The target is bacterial flavodoxin: MKIGLFYGTTSAATEEVANLIQENLESCEVELFDIYKEPLEKISEFENIIIGCPTWDIGLLQEDWRSKFDELDSIDFSNKKVAYFGCGDQHVYSGTFLDALGTLEEKITAKGGSTIGLWPVDGYSFDYSKAQKDDKFVGLGIDNDNEPELTEERVEAWCKQIESEFA

The starting antibody Fv, with heavy (HC) and light (LC) chains each numbered sequentially: VH: QVQLVQSGAEVKKPGASVKVSCKASGYTFTDYLMHWVRQAPGQGLEWMGYIMPEDGLTKYAQNFQDRVTMTRDTSISTAYMELSRLRSDDTAVYYCARQEVVGVLEYIGYWGQGTTVTVSS VL: DIVMSQSPSSLSASVGDRVTITCKSSQSLFVPGLQLHKLAWYQQKPGKSPKLLIYWSIFLESGVPDRFSGSGSGTDFTLTISSLQPEDFATYYCQQYYSGRTFGQGTKLEIK

All structures and binding outcomes here are computational predictions, not measurements.

The first candidate is HC L33→A/Y50→K/Q99→K. All three original residues meet target D127: L33 grazes it, Y50 rests against it and hydrogen-bonds to its backbone, and Q99 also hydrogen-bonds to it. The sequence containing these edits is predicted to bind far more loosely than the starting design. No reliable pose emerges. Lysines might seem to suit an aspartate, but charge probably cannot replace a fitted set of contacts.

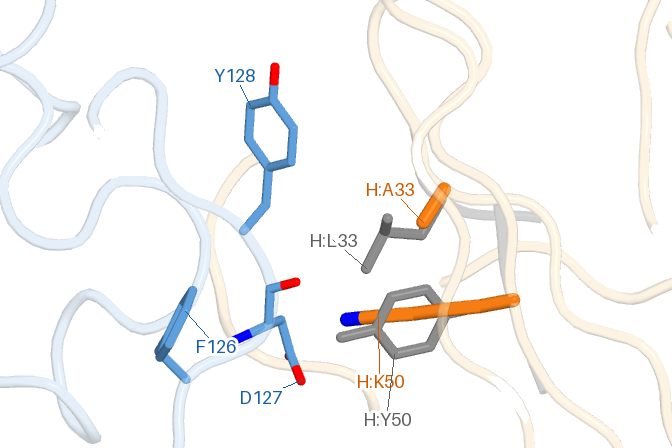
HC Y50→K/L33→A near target F126, D127 and Y128, with old side chains gray, new ones orange and target residues blue. These views use one predicted model apiece and draw its polar contacts as dashes; the description keeps to bonds found in a majority of the models.

Next comes LC P32→R/Y98→Q. P32 brushes target D145 and N146, while Y98 lies against target H91 and hydrogen-bonds to it. The modelled interaction loses much of its strength against the starting design. The variant's placement is uncertain. Glutamine can hydrogen-bond but lacks a ring to lay against histidine, which may contribute.

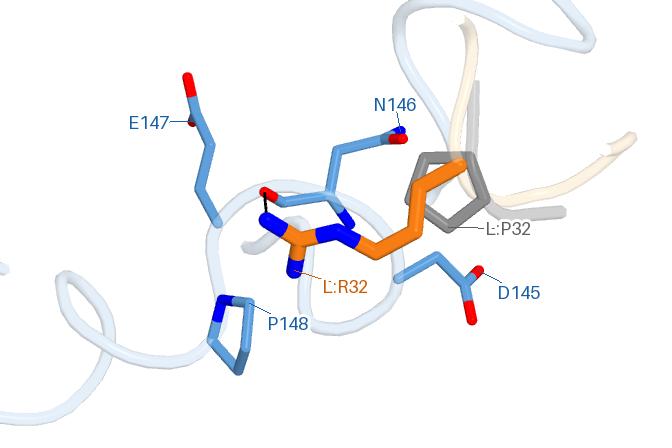
LC P32→R beside target D145, N146, E147 and P148.

HC L33→R/Q99→N replaces a light contact and a hydrogen bond, both with target D127. By the model's reckoning, this variant is a far weaker binder than the starting design. It finds no dependable pose. Asparagine may fall short of the aspartate, or arginine may crowd it.

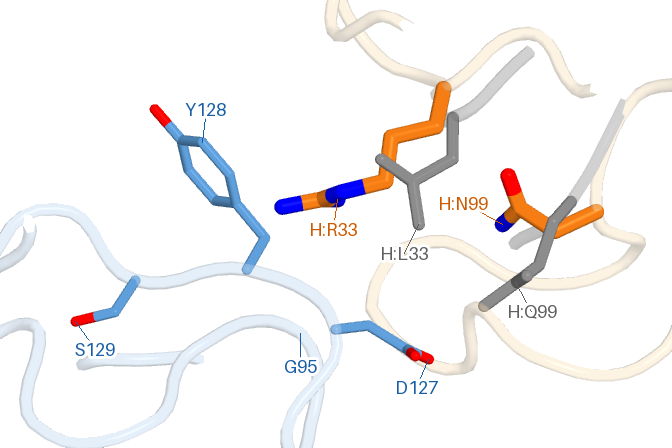
HC L33→R/Q99→N near target G95, D127, Y128 and S129.

In LC G33→K/S57→T, the glycine only skims target D89 and V92, and the serine has no lasting target contact. This sequence is predicted to bind more tightly and becomes the best design so far. LC K33 now lies against target V92, while LC T57 makes no steady contact. The lysine plausibly helps by adding hydrocarbon surface and a positive charge near an aspartate, though neither edit is tested alone.

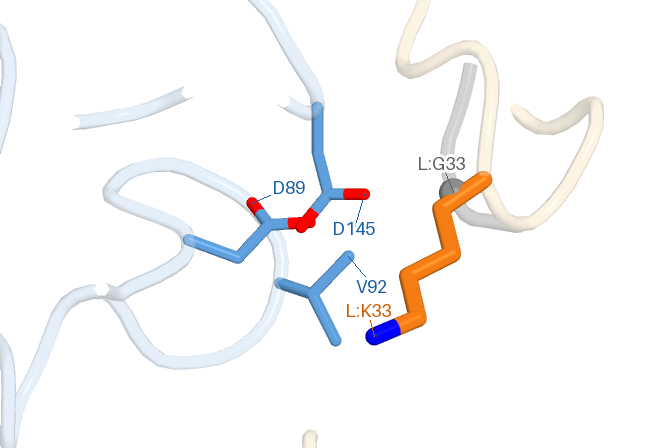
LC G33→K with target D89, V92 and D145.

HC D55→S/LC Y98→R changes two residues that each combine packing with a hydrogen bond, to target Y128 and H91 respectively. The computed interaction is far weaker than that of the best design so far. No trustworthy pose remains, perhaps because both target rings lose a well-matched partner at once.

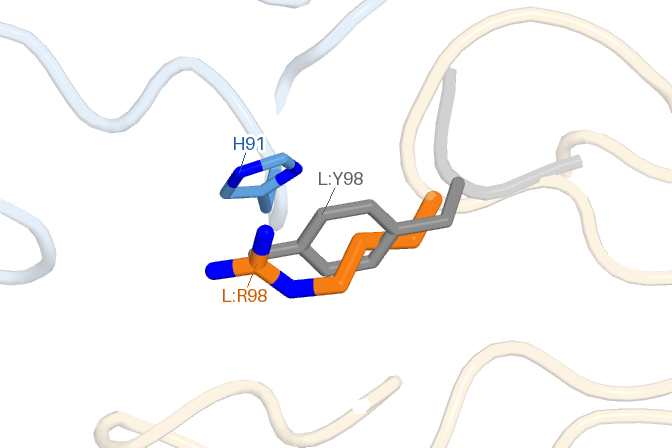
LC Y98→R beside target H91.

LC I58→N/F59→L alters two CDR-L2 residues with no steady hold on the target. The model rates this variant a stronger binder, making it the best design so far. The new residues make no steady target contact either, so their contacts do not explain the gain.

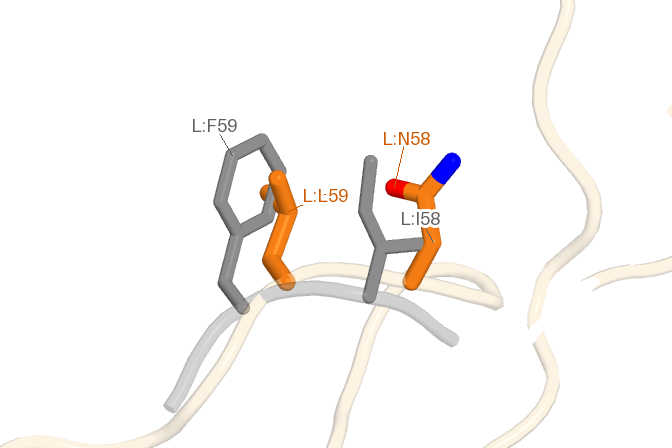
LC I58→N/F59→L, with no target residue close enough to draw.

In HC G103→E/LC P32→L, the glycine lightly touches target I58, V92 and Y93, and the proline grazes target D145 and N146. The sequence is predicted to bind more loosely than the best design so far. HC E103 brushes only target I58 and LC L32 has no steady contact, although HC V104 gains packing against target Y93. Glycine and proline both shape loops, so the cost may lie in backbone geometry.

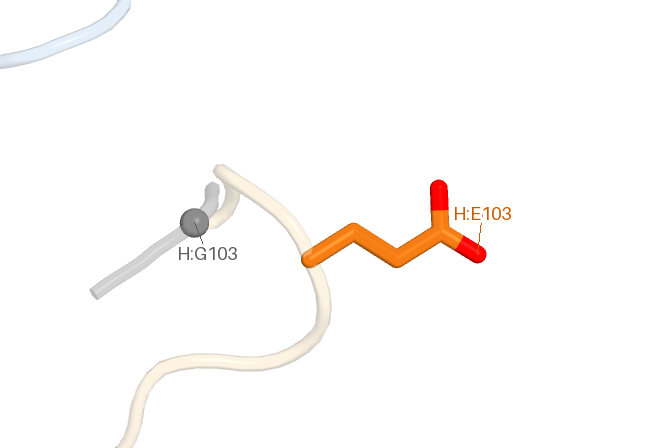
HC G103→E, with no target residue within drawing range.

HC D55→Y/LC L34→I replaces the aspartate hydrogen-bonded to target Y128 and a leucine resting on target V92. The modelled interaction weakens sharply against the best design so far. Its pose is unresolved. Tyrosine may be too bulky here, and isoleucine's different branching could also disturb the fit.

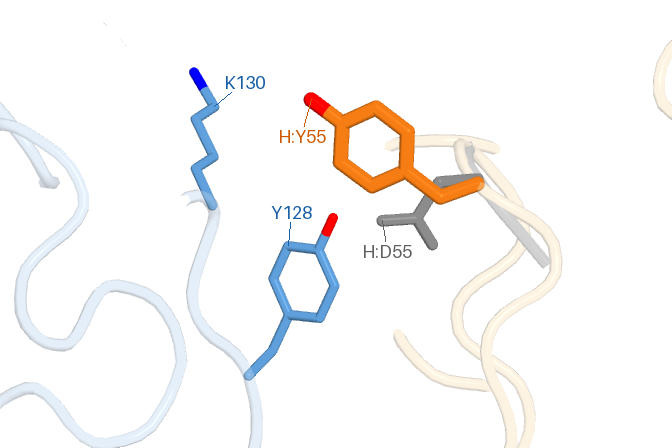
HC D55→Y near target Y128 and K130.

The next candidate combines HC M52→I/V101→S with LC V31→Y. M52 presses against target Y128, V101 skims target G95 and T96, and V31 sits against target H91. By the model's reckoning, it is a much weaker binder than the best design so far. With no reliable pose, one can only suspect that tyrosine overfills the valine's space or that isoleucine lacks methionine's flexible reach.

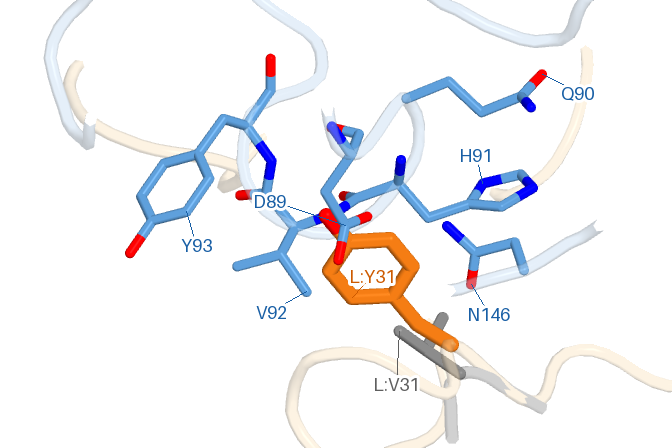
LC V31→Y among target D89, Q90, H91, V92, Y93 and N146.

HC V101→A/LC L34→Y edits the valine brushing target G95 and T96 and the leucine lying on target V92. This sequence is expected to bind far more loosely than the best design so far. HC A101 has no steady contact, and LC Y34 still meets target V92. However, neighbouring LC K33 loses the salt bridges to target D89 and D145 that it makes in the best design so far. The larger ring may displace the lysine: an edit can keep its own contact while spoiling a neighbour's.

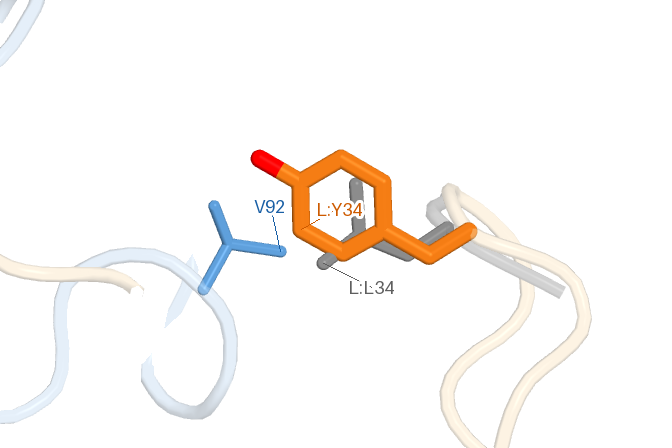
LC L34→Y beside target V92.

In LC V31→A/P32→Q, the valine leans on target H91 and the proline grazes target D145 and N146. The predicted interaction loses strength against the best design so far. LC Q32 gains a backbone hydrogen bond with target N146, but LC A31 only skims target H91, V92 and N146. The new bond apparently does not repay the lost packing.

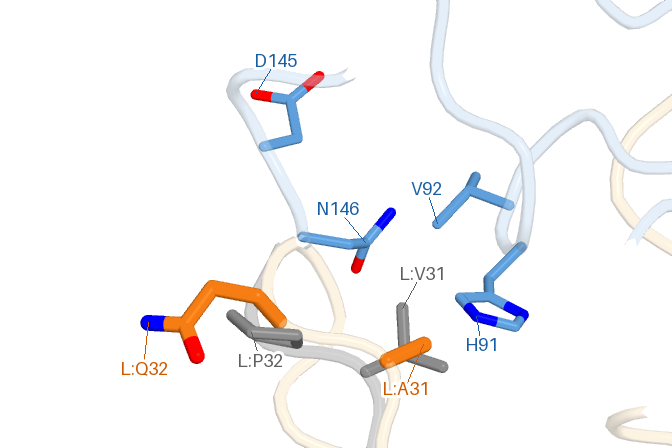
LC V31→A/P32→Q with target H91, V92, D145 and N146.

HC L57→F/LC Y98→N replaces the leucine lying against target Y128 and Q132 and the tyrosine bonded to target H91. The model makes this a far weaker binder than the best design so far. It cannot be placed with confidence. Every candidate replacing LC Y98 fares badly, suggesting that its ring and hydroxyl matter, although each carries another edit.

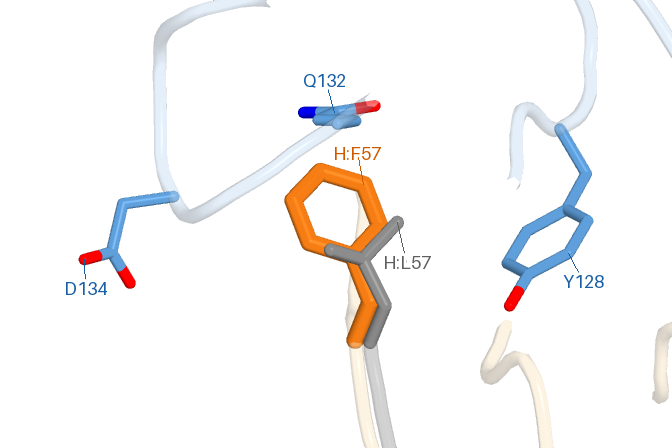
HC L57→F near target Y128, Q132 and D134.

HC V102→E comes with LC L39→V/Y97→F. The HC valine rests on target I58, while neither LC residue steadily touches the target. The sequence is predicted to bind more tightly and becomes the best design so far. None of the new residues holds a steady target contact. Elsewhere, HC V104 gains packing against target Y93 and LC K38 adds a hydrogen bond to target H91, while HC E106 loses its packing and backbone hydrogen bond with target S94. The benefit may come from loops resettling, and no single edit can take the credit.

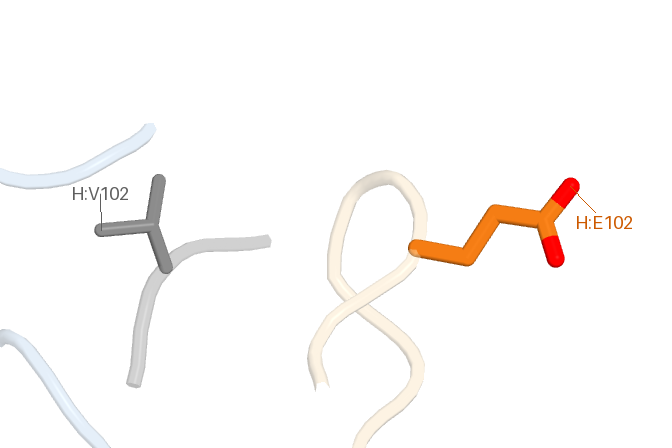
HC V102→E, with no target residue near enough to show.

In HC M52→I/D55→W/G103→M, the methionine and aspartate both contact target Y128, the latter with a hydrogen bond, and the glycine brushes target I58. The computed interaction falls far below the best design so far in strength. No dependable pose results. Tryptophan plausibly crowds target Y128 while removing a hydrogen-bond acceptor, though the other edits may share the blame.

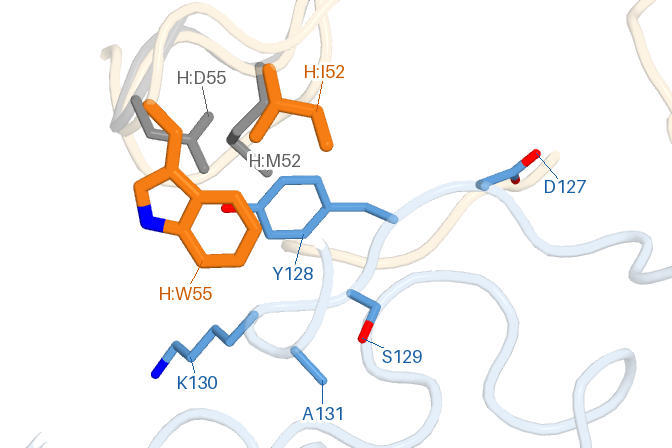
HC D55→W/M52→I alongside target D127 through A131.

HC Q99→N/LC K33→Y changes the glutamine bonded to target D127 and the lysine that bridges target D89 and D145 while resting on target V92. By the model's reckoning, this is a far weaker binder than the best design so far. Its placement is unreliable. Tyrosine cannot supply the lysine's charge, and asparagine may again be too short.

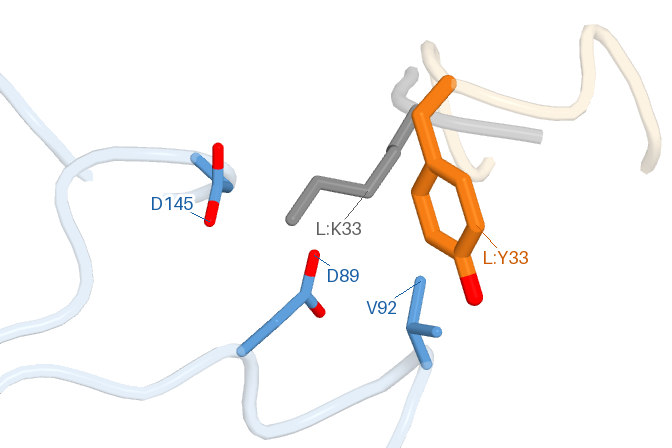
LC K33→Y with target D89, V92 and D145.

The overall best design carries HC V102→E and LC G33→K/L39→V/S57→T/I58→N/F59→L/Y97→F. It has a confidently modelled interface and is predicted to bind far more tightly than the starting design.

Its sequence: VH: QVQLVQSGAEVKKPGASVKVSCKASGYTFTDYLMHWVRQAPGQGLEWMGYIMPEDGLTKYAQNFQDRVTMTRDTSISTAYMELSRLRSDDTAVYYCARQEVEGVLEYIGYWGQGTTVTVSS VL: DIVMSQSPSSLSASVGDRVTITCKSSQSLFVPKLQLHKVAWYQQKPGKSPKLLIYWTNLLESGVPDRFSGSGSGTDFTLTISSLQPEDFATYYCQQFYSGRTFGQGTKLEIK

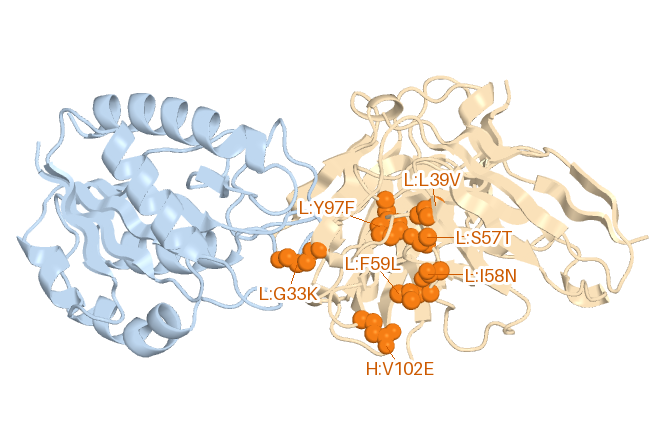
The final complex, with the target pale blue, the binder pale orange and side chains that differ from the start as orange spheres.

Against this target, the predictions favor positive or hydrogen-bonding partners for its aspartates and snug packing around its rings. Target D127 takes a salt bridge from LC R101, hydrogen bonds from HC Y50 and Q99, and packing from HC L33, although the like charge of HC E106 remains close. Target Y128 suits aliphatic HC M52 and L57 plus a small acceptor, HC D55. Target H91 is held by compact LC V31 and hydrogen-bonding LC K38 and Y98. Aliphatic LC L34 and HC V104 cover target V92, and a long, positive side chain at LC 33 reaches target D89 and D145.

Because edits come in groups, lessons about single positions remain inferences. The predictions favor keeping this core and exploring its edges, including residues without direct contact. They disfavor forcing more positive charge around target D127 at the expense of existing bonds, replacing LC Y98, shrinking LC V31, and putting large rings at HC 55 or LC 31, 33 and 34.